# Shaping a minibinder for a Sel1 repeat protein

The target is a Sel1 repeat family protein from Hyphomicrobiales, possibly one domain of it.

Target sequence: MIRSATLPRPAVEKGTSAEMLFHLGMMYRLGREVERNYVTAHKWFNIAALKGSHEARRCRCEISREMTAPEIAEAQRQARDWISLH

Starting binder: MTKKEEREIKEILAQMSDEELEAAYKIVAGHYFKLLKERDELRSKGIKPSKEQLEAIRYARKTVFLILMQGVANAEAAAQ

Every structure and binding outcome here is computed rather than measured.

## Around target T16 and M20

Trial 1 makes G71S in the binder's third helix, where glycine only grazes target G15 and T16. The modelled interface improves greatly, and this design becomes the baseline. Serine rests against target T16 and hydrogen-bonds to it, including through the backbone. A small polar residue probably helps secure this loop without crowding it.

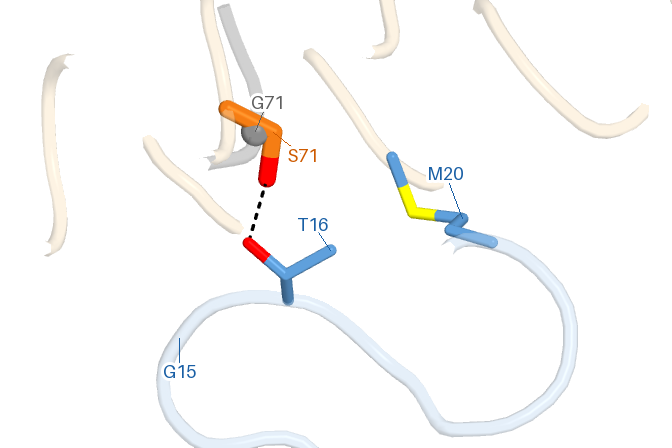
G71S beside target G15, T16 and M20, with the old side chain gray, the new one orange and target residues blue. Throughout, dashed lines are the polar contacts of just the one model drawn; the text counts only contacts that most of the models share.

Trial 2, L68A, shortens a leucine nestled among target M20, H23, L24 and M27. By the model, the variant is far less likely to bind. No reliable pose emerges, perhaps because alanine leaves this largely hydrophobic patch unfilled.

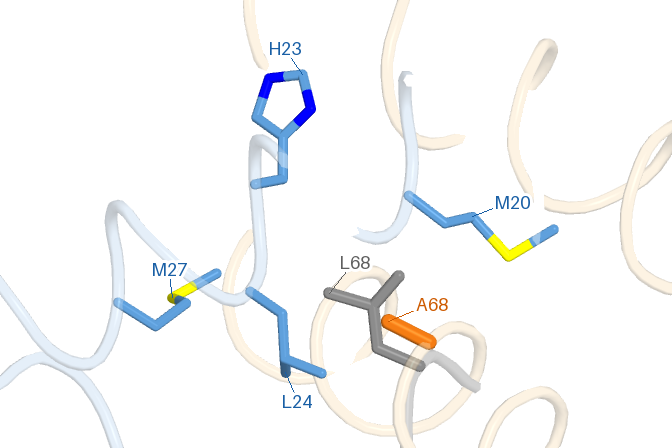
L68A among target M20, H23, L24 and M27.

Trial 3 combines D18H/Y25F/K62I. Binder D18 hydrogen-bonds to the target's G15 backbone, Y25 lies against target E19, M20 and H23 with a hydrogen bond to the last, and K62 forms a salt bridge with target E33. The result is far inferior by the score. Histidine keeps the backbone bond and phenylalanine keeps the packing, but the H23 hydrogen bond and the lysine's salt bridge disappear. Either loss could matter.

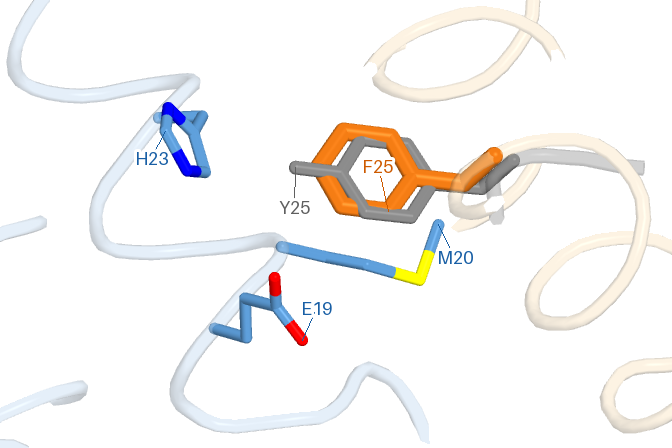
Y25F next to target E19, M20 and H23.

Trial 4, S71R, replaces the serine bonded to target T16. The modelled interface deteriorates sharply. The binder cannot be placed with confidence, suggesting that arginine is too large for this spot.

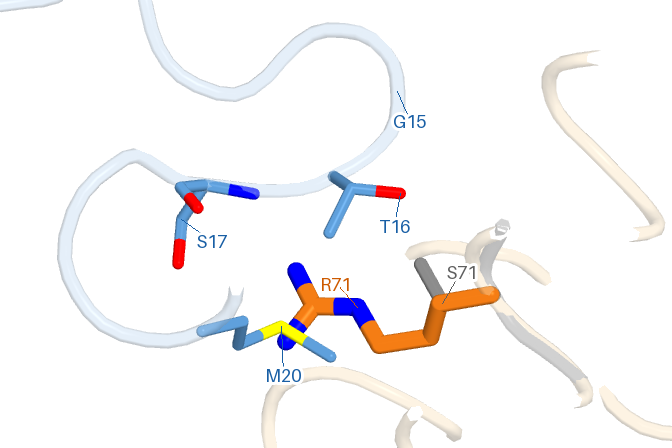
S71R laid onto the baseline pose, near target G15, T16, S17 and M20.

## The flanks at target W82 and E33

Trial 5 makes A75R, where alanine touches target W82 and H86 and has a backbone hydrogen bond with H86. This design is much less likely to bind, by the model. Arginine touches both residues but loses the bond, possibly because its bulk pushes the chains apart.

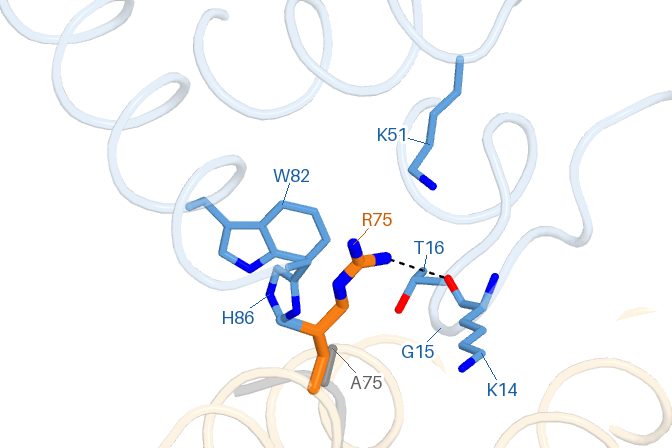
A75R with nearby target residues, including K14, K51, W82 and H86.

Trial 6 is F33Q/R61K/E76I. Binder F33 contacts target H23, R61 sits by target R32 and forms a salt bridge with E33, and binder E76 touches target W82. By the score, the combination is far inferior. With no dependable pose, contacts cannot show which substitution is responsible.

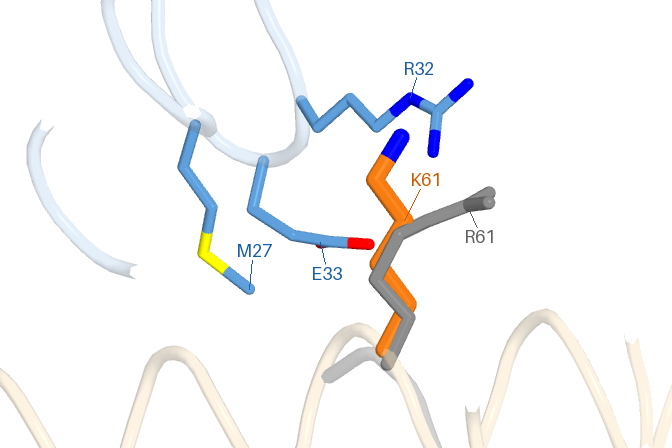
R61K laid onto the baseline pose, beside target M27, R32 and E33.

## The helical face around target H23

Trial 7, Y25R/F33A/V64D, changes three binder residues that meet target H23; the valine also reaches target M27. The modelled interface deteriorates severely, leaving no trustworthy pose. Removing two aromatic rings and bringing charge to a mostly nonpolar surface could both contribute.

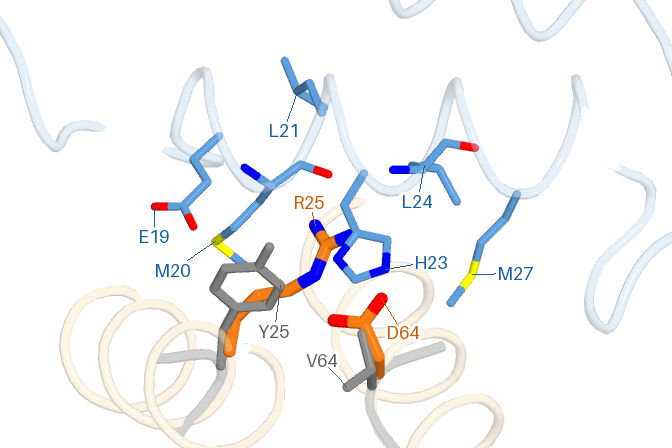
Y25R/V64D laid onto the baseline pose, facing target residues including M20, H23 and M27.

Trial 8 makes F33T/F65N/E76K. Binder F65 covers target L24, M27, E33 and V34, while the other two positions touch target H23 and W82. The model finds this variant far less likely to bind and cannot settle on a pose. Losing F65's broad nonpolar surface is a plausible cause, though it is not isolated here.

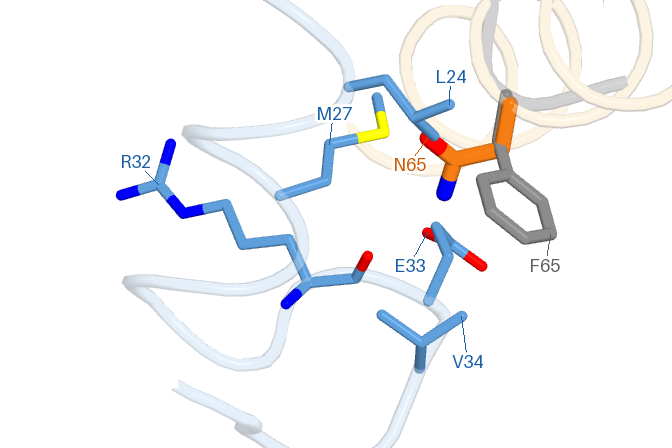
F65N laid onto the baseline pose, near target L24, M27, E33 and V34.

Trial 9, L68F, puts a ring where leucine meets target M20, H23, L24 and M27. It proves far inferior by the score. As with alanine, no reliable pose appears, so this site seems to need a particular size and shape as well as hydrophobicity.

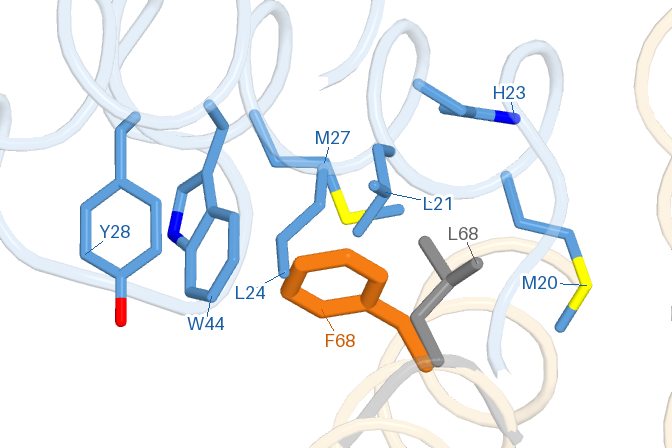
L68F laid onto the baseline pose, among target residues including M20, H23, L24 and M27.

Trial 10, F33Y, adds a hydroxyl to a binder ring resting on target H23. The modelled interface deteriorates. Tyrosine gains a hydrogen bond to H23, but binder L68 loses touch with target M27. Accommodating the new bond may disturb more valuable packing.

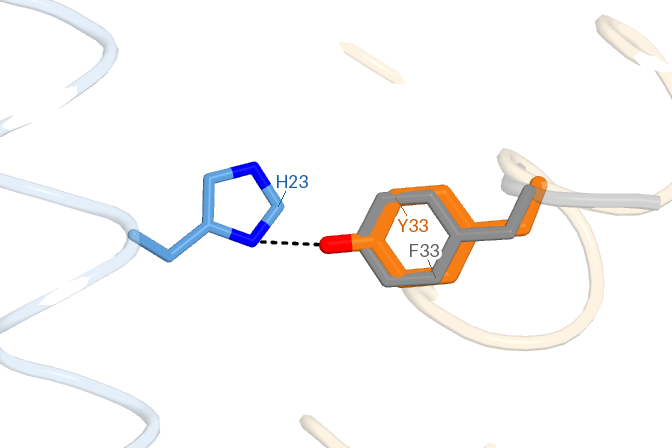
F33Y against target H23.

Trial 11 tests Y25Q, replacing the tyrosine that spans target E19, M20 and H23. Binding becomes far less likely, by the model, and the pose is uncertain. Glutamine can form hydrogen bonds, but presumably lacks the ring's reach and flat packing surface.

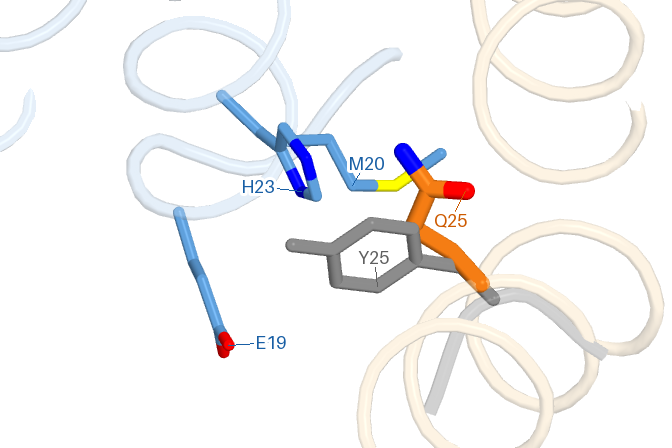
Y25Q laid onto the baseline pose, beside target E19, M20 and H23.

Trial 12, E22K/Y25K/E76W, changes that tyrosine along with the glutamates touching target M20 and W82. The design is far inferior by the score. It adopts a different pose in which none of the new residues steadily contacts the target. Losing the tyrosine may again matter, though any of the three could contribute.

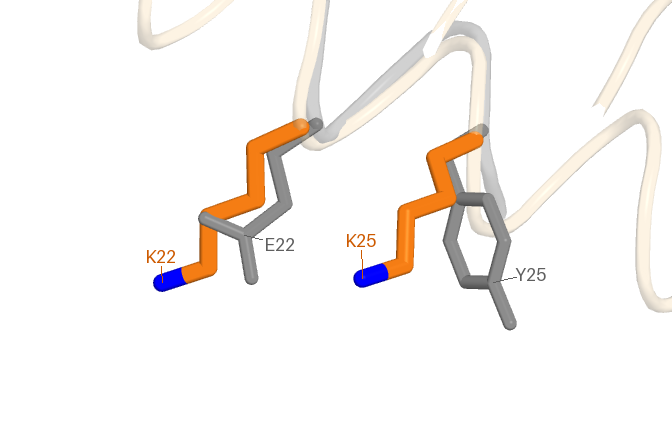
Y25K/E22K with the baseline binder laid onto the new pose and no target residue close enough to draw.

## Target L24 and its surroundings

Trial 13 introduces D40N/S50T/L68I. Only the leucine has steady target contacts, with M20, H23, L24 and M27. The modelled interface improves, and all three substitutions join the baseline. Isoleucine keeps those contacts except M27. Binder E22 gains a hydrogen bond to target S17, though it nears the like charge of target E19, with which binder K26 now forms a salt bridge. A similarly sized, differently branched side chain may seat the binder better, but the two other substitutions could also play a part.

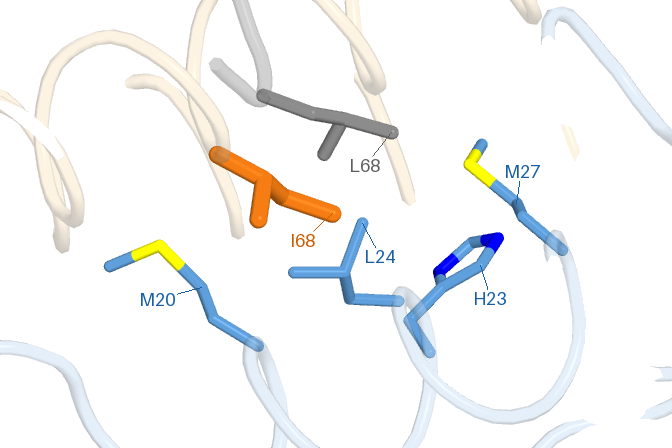
L68I among target M20, H23, L24 and M27.

Trial 14, F65M, exchanges the ring covering target L24, M27, E33 and V34 for a flexible chain. By the model, this variant is less likely to bind. Methionine misses V34, and binder M69 loses contact with target L24, suggesting that the broad ring fills this surface better.

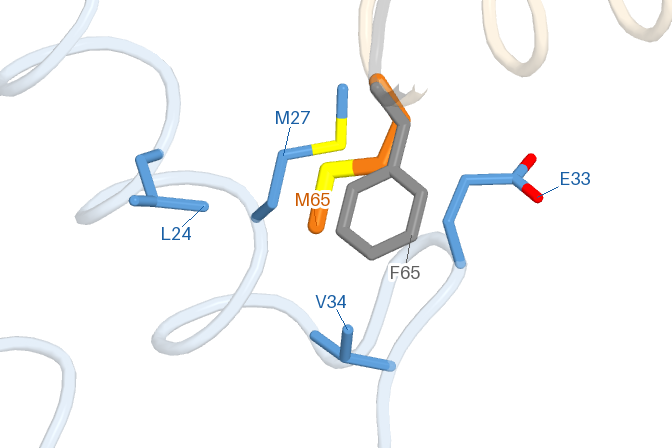
F65M facing target L24, M27, E33 and V34.

Trial 15 is L21V/K37I/V64A. On the binder, L21 brushes target M20, K37 has no lasting target contact, and V64 leans on target H23. The result is inferior by the score. Alanine hardly reaches H23, and binder D18 and E22 lose their hydrogen bonds to target G15 and S17. Smaller side chains may loosen the fit, although their effects cannot be separated.

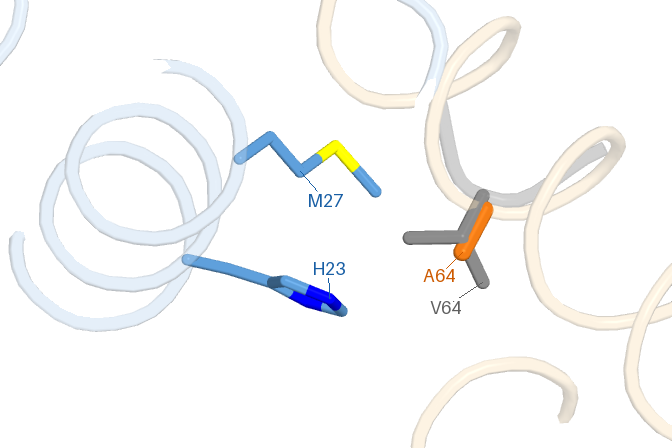
V64A near target H23 and M27.

## Beside target E33 and W44

Trial 16, R58E, reverses the charge of a binder residue that only skims target E33. The variant is superior by the score and becomes the baseline. Glutamate makes equally little contact, and binder M69 loses its packing against target L24, so the contacts do not explain the gain.

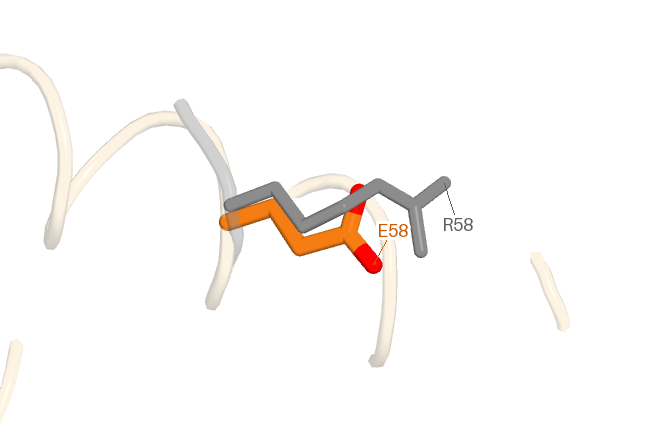
R58E, with no target residue close enough to draw.

Trial 17, V72L, enlarges a residue touching target W44 and W82. The model rates this design more likely to bind, and the substitution is kept. Leucine retains W44 and trades W82 for target T16. Binder M69 regains target L24 and binder E76 hydrogen-bonds to target H86, while a few contacts vanish, including binder K26's salt bridge. The longer side chain probably fills the space between tryptophan and loop better.

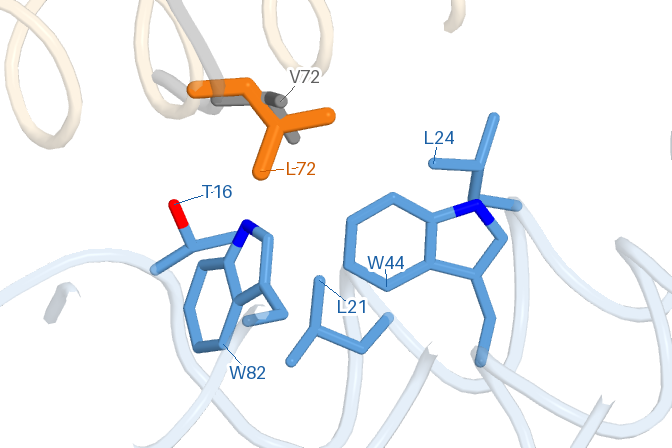
V72L surrounded by target T16, L21, L24, W44 and W82.

## What this target wants

The best design carries D40N/S50T/R58E/L68I/G71S/V72L. It is far superior to the start by the score, with a confidently predicted interface.

Final binder: MTKKEEREIKEILAQMSDEELEAAYKIVAGHYFKLLKERNELRSKGIKPTKEQLEAIEYARKTVFLIIMQSLANAEAAAQ

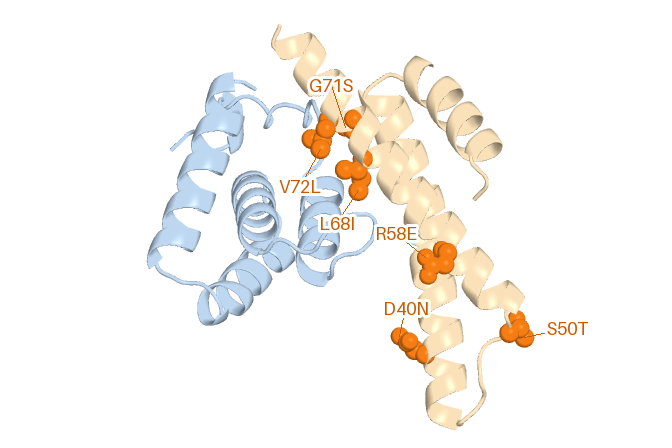
The final complex, with the target pale blue, the binder pale orange and side chains that differ from the start as orange spheres.

The predictions favor a closely fitted hydrophobic core over target M20, H23, L24 and M27. On the binder, that means phenylalanine at 65 and a medium aliphatic residue, isoleucine or leucine, at 68. Leucine at 72 extends the packing across target W44 and T16. Tyrosine at 25 supplies both a ring and a hydrogen bond to target H23, which binder Y32, F33 and V64 also surround.

At the edges, the predictions favor serine at binder position 71 for bonding to target T16, and a small residue such as alanine at 75. Binder K62's salt bridge to target E33 looks worth keeping, though it is never tested alone. Glutamate is preferred to arginine at 58, for unclear reasons.

By the model, the things to avoid on the binder are arginine at 71 or 75, a much smaller or larger residue at 68, loss of the rings at 25 or 65, and tyrosine at 33, despite its extra hydrogen bond.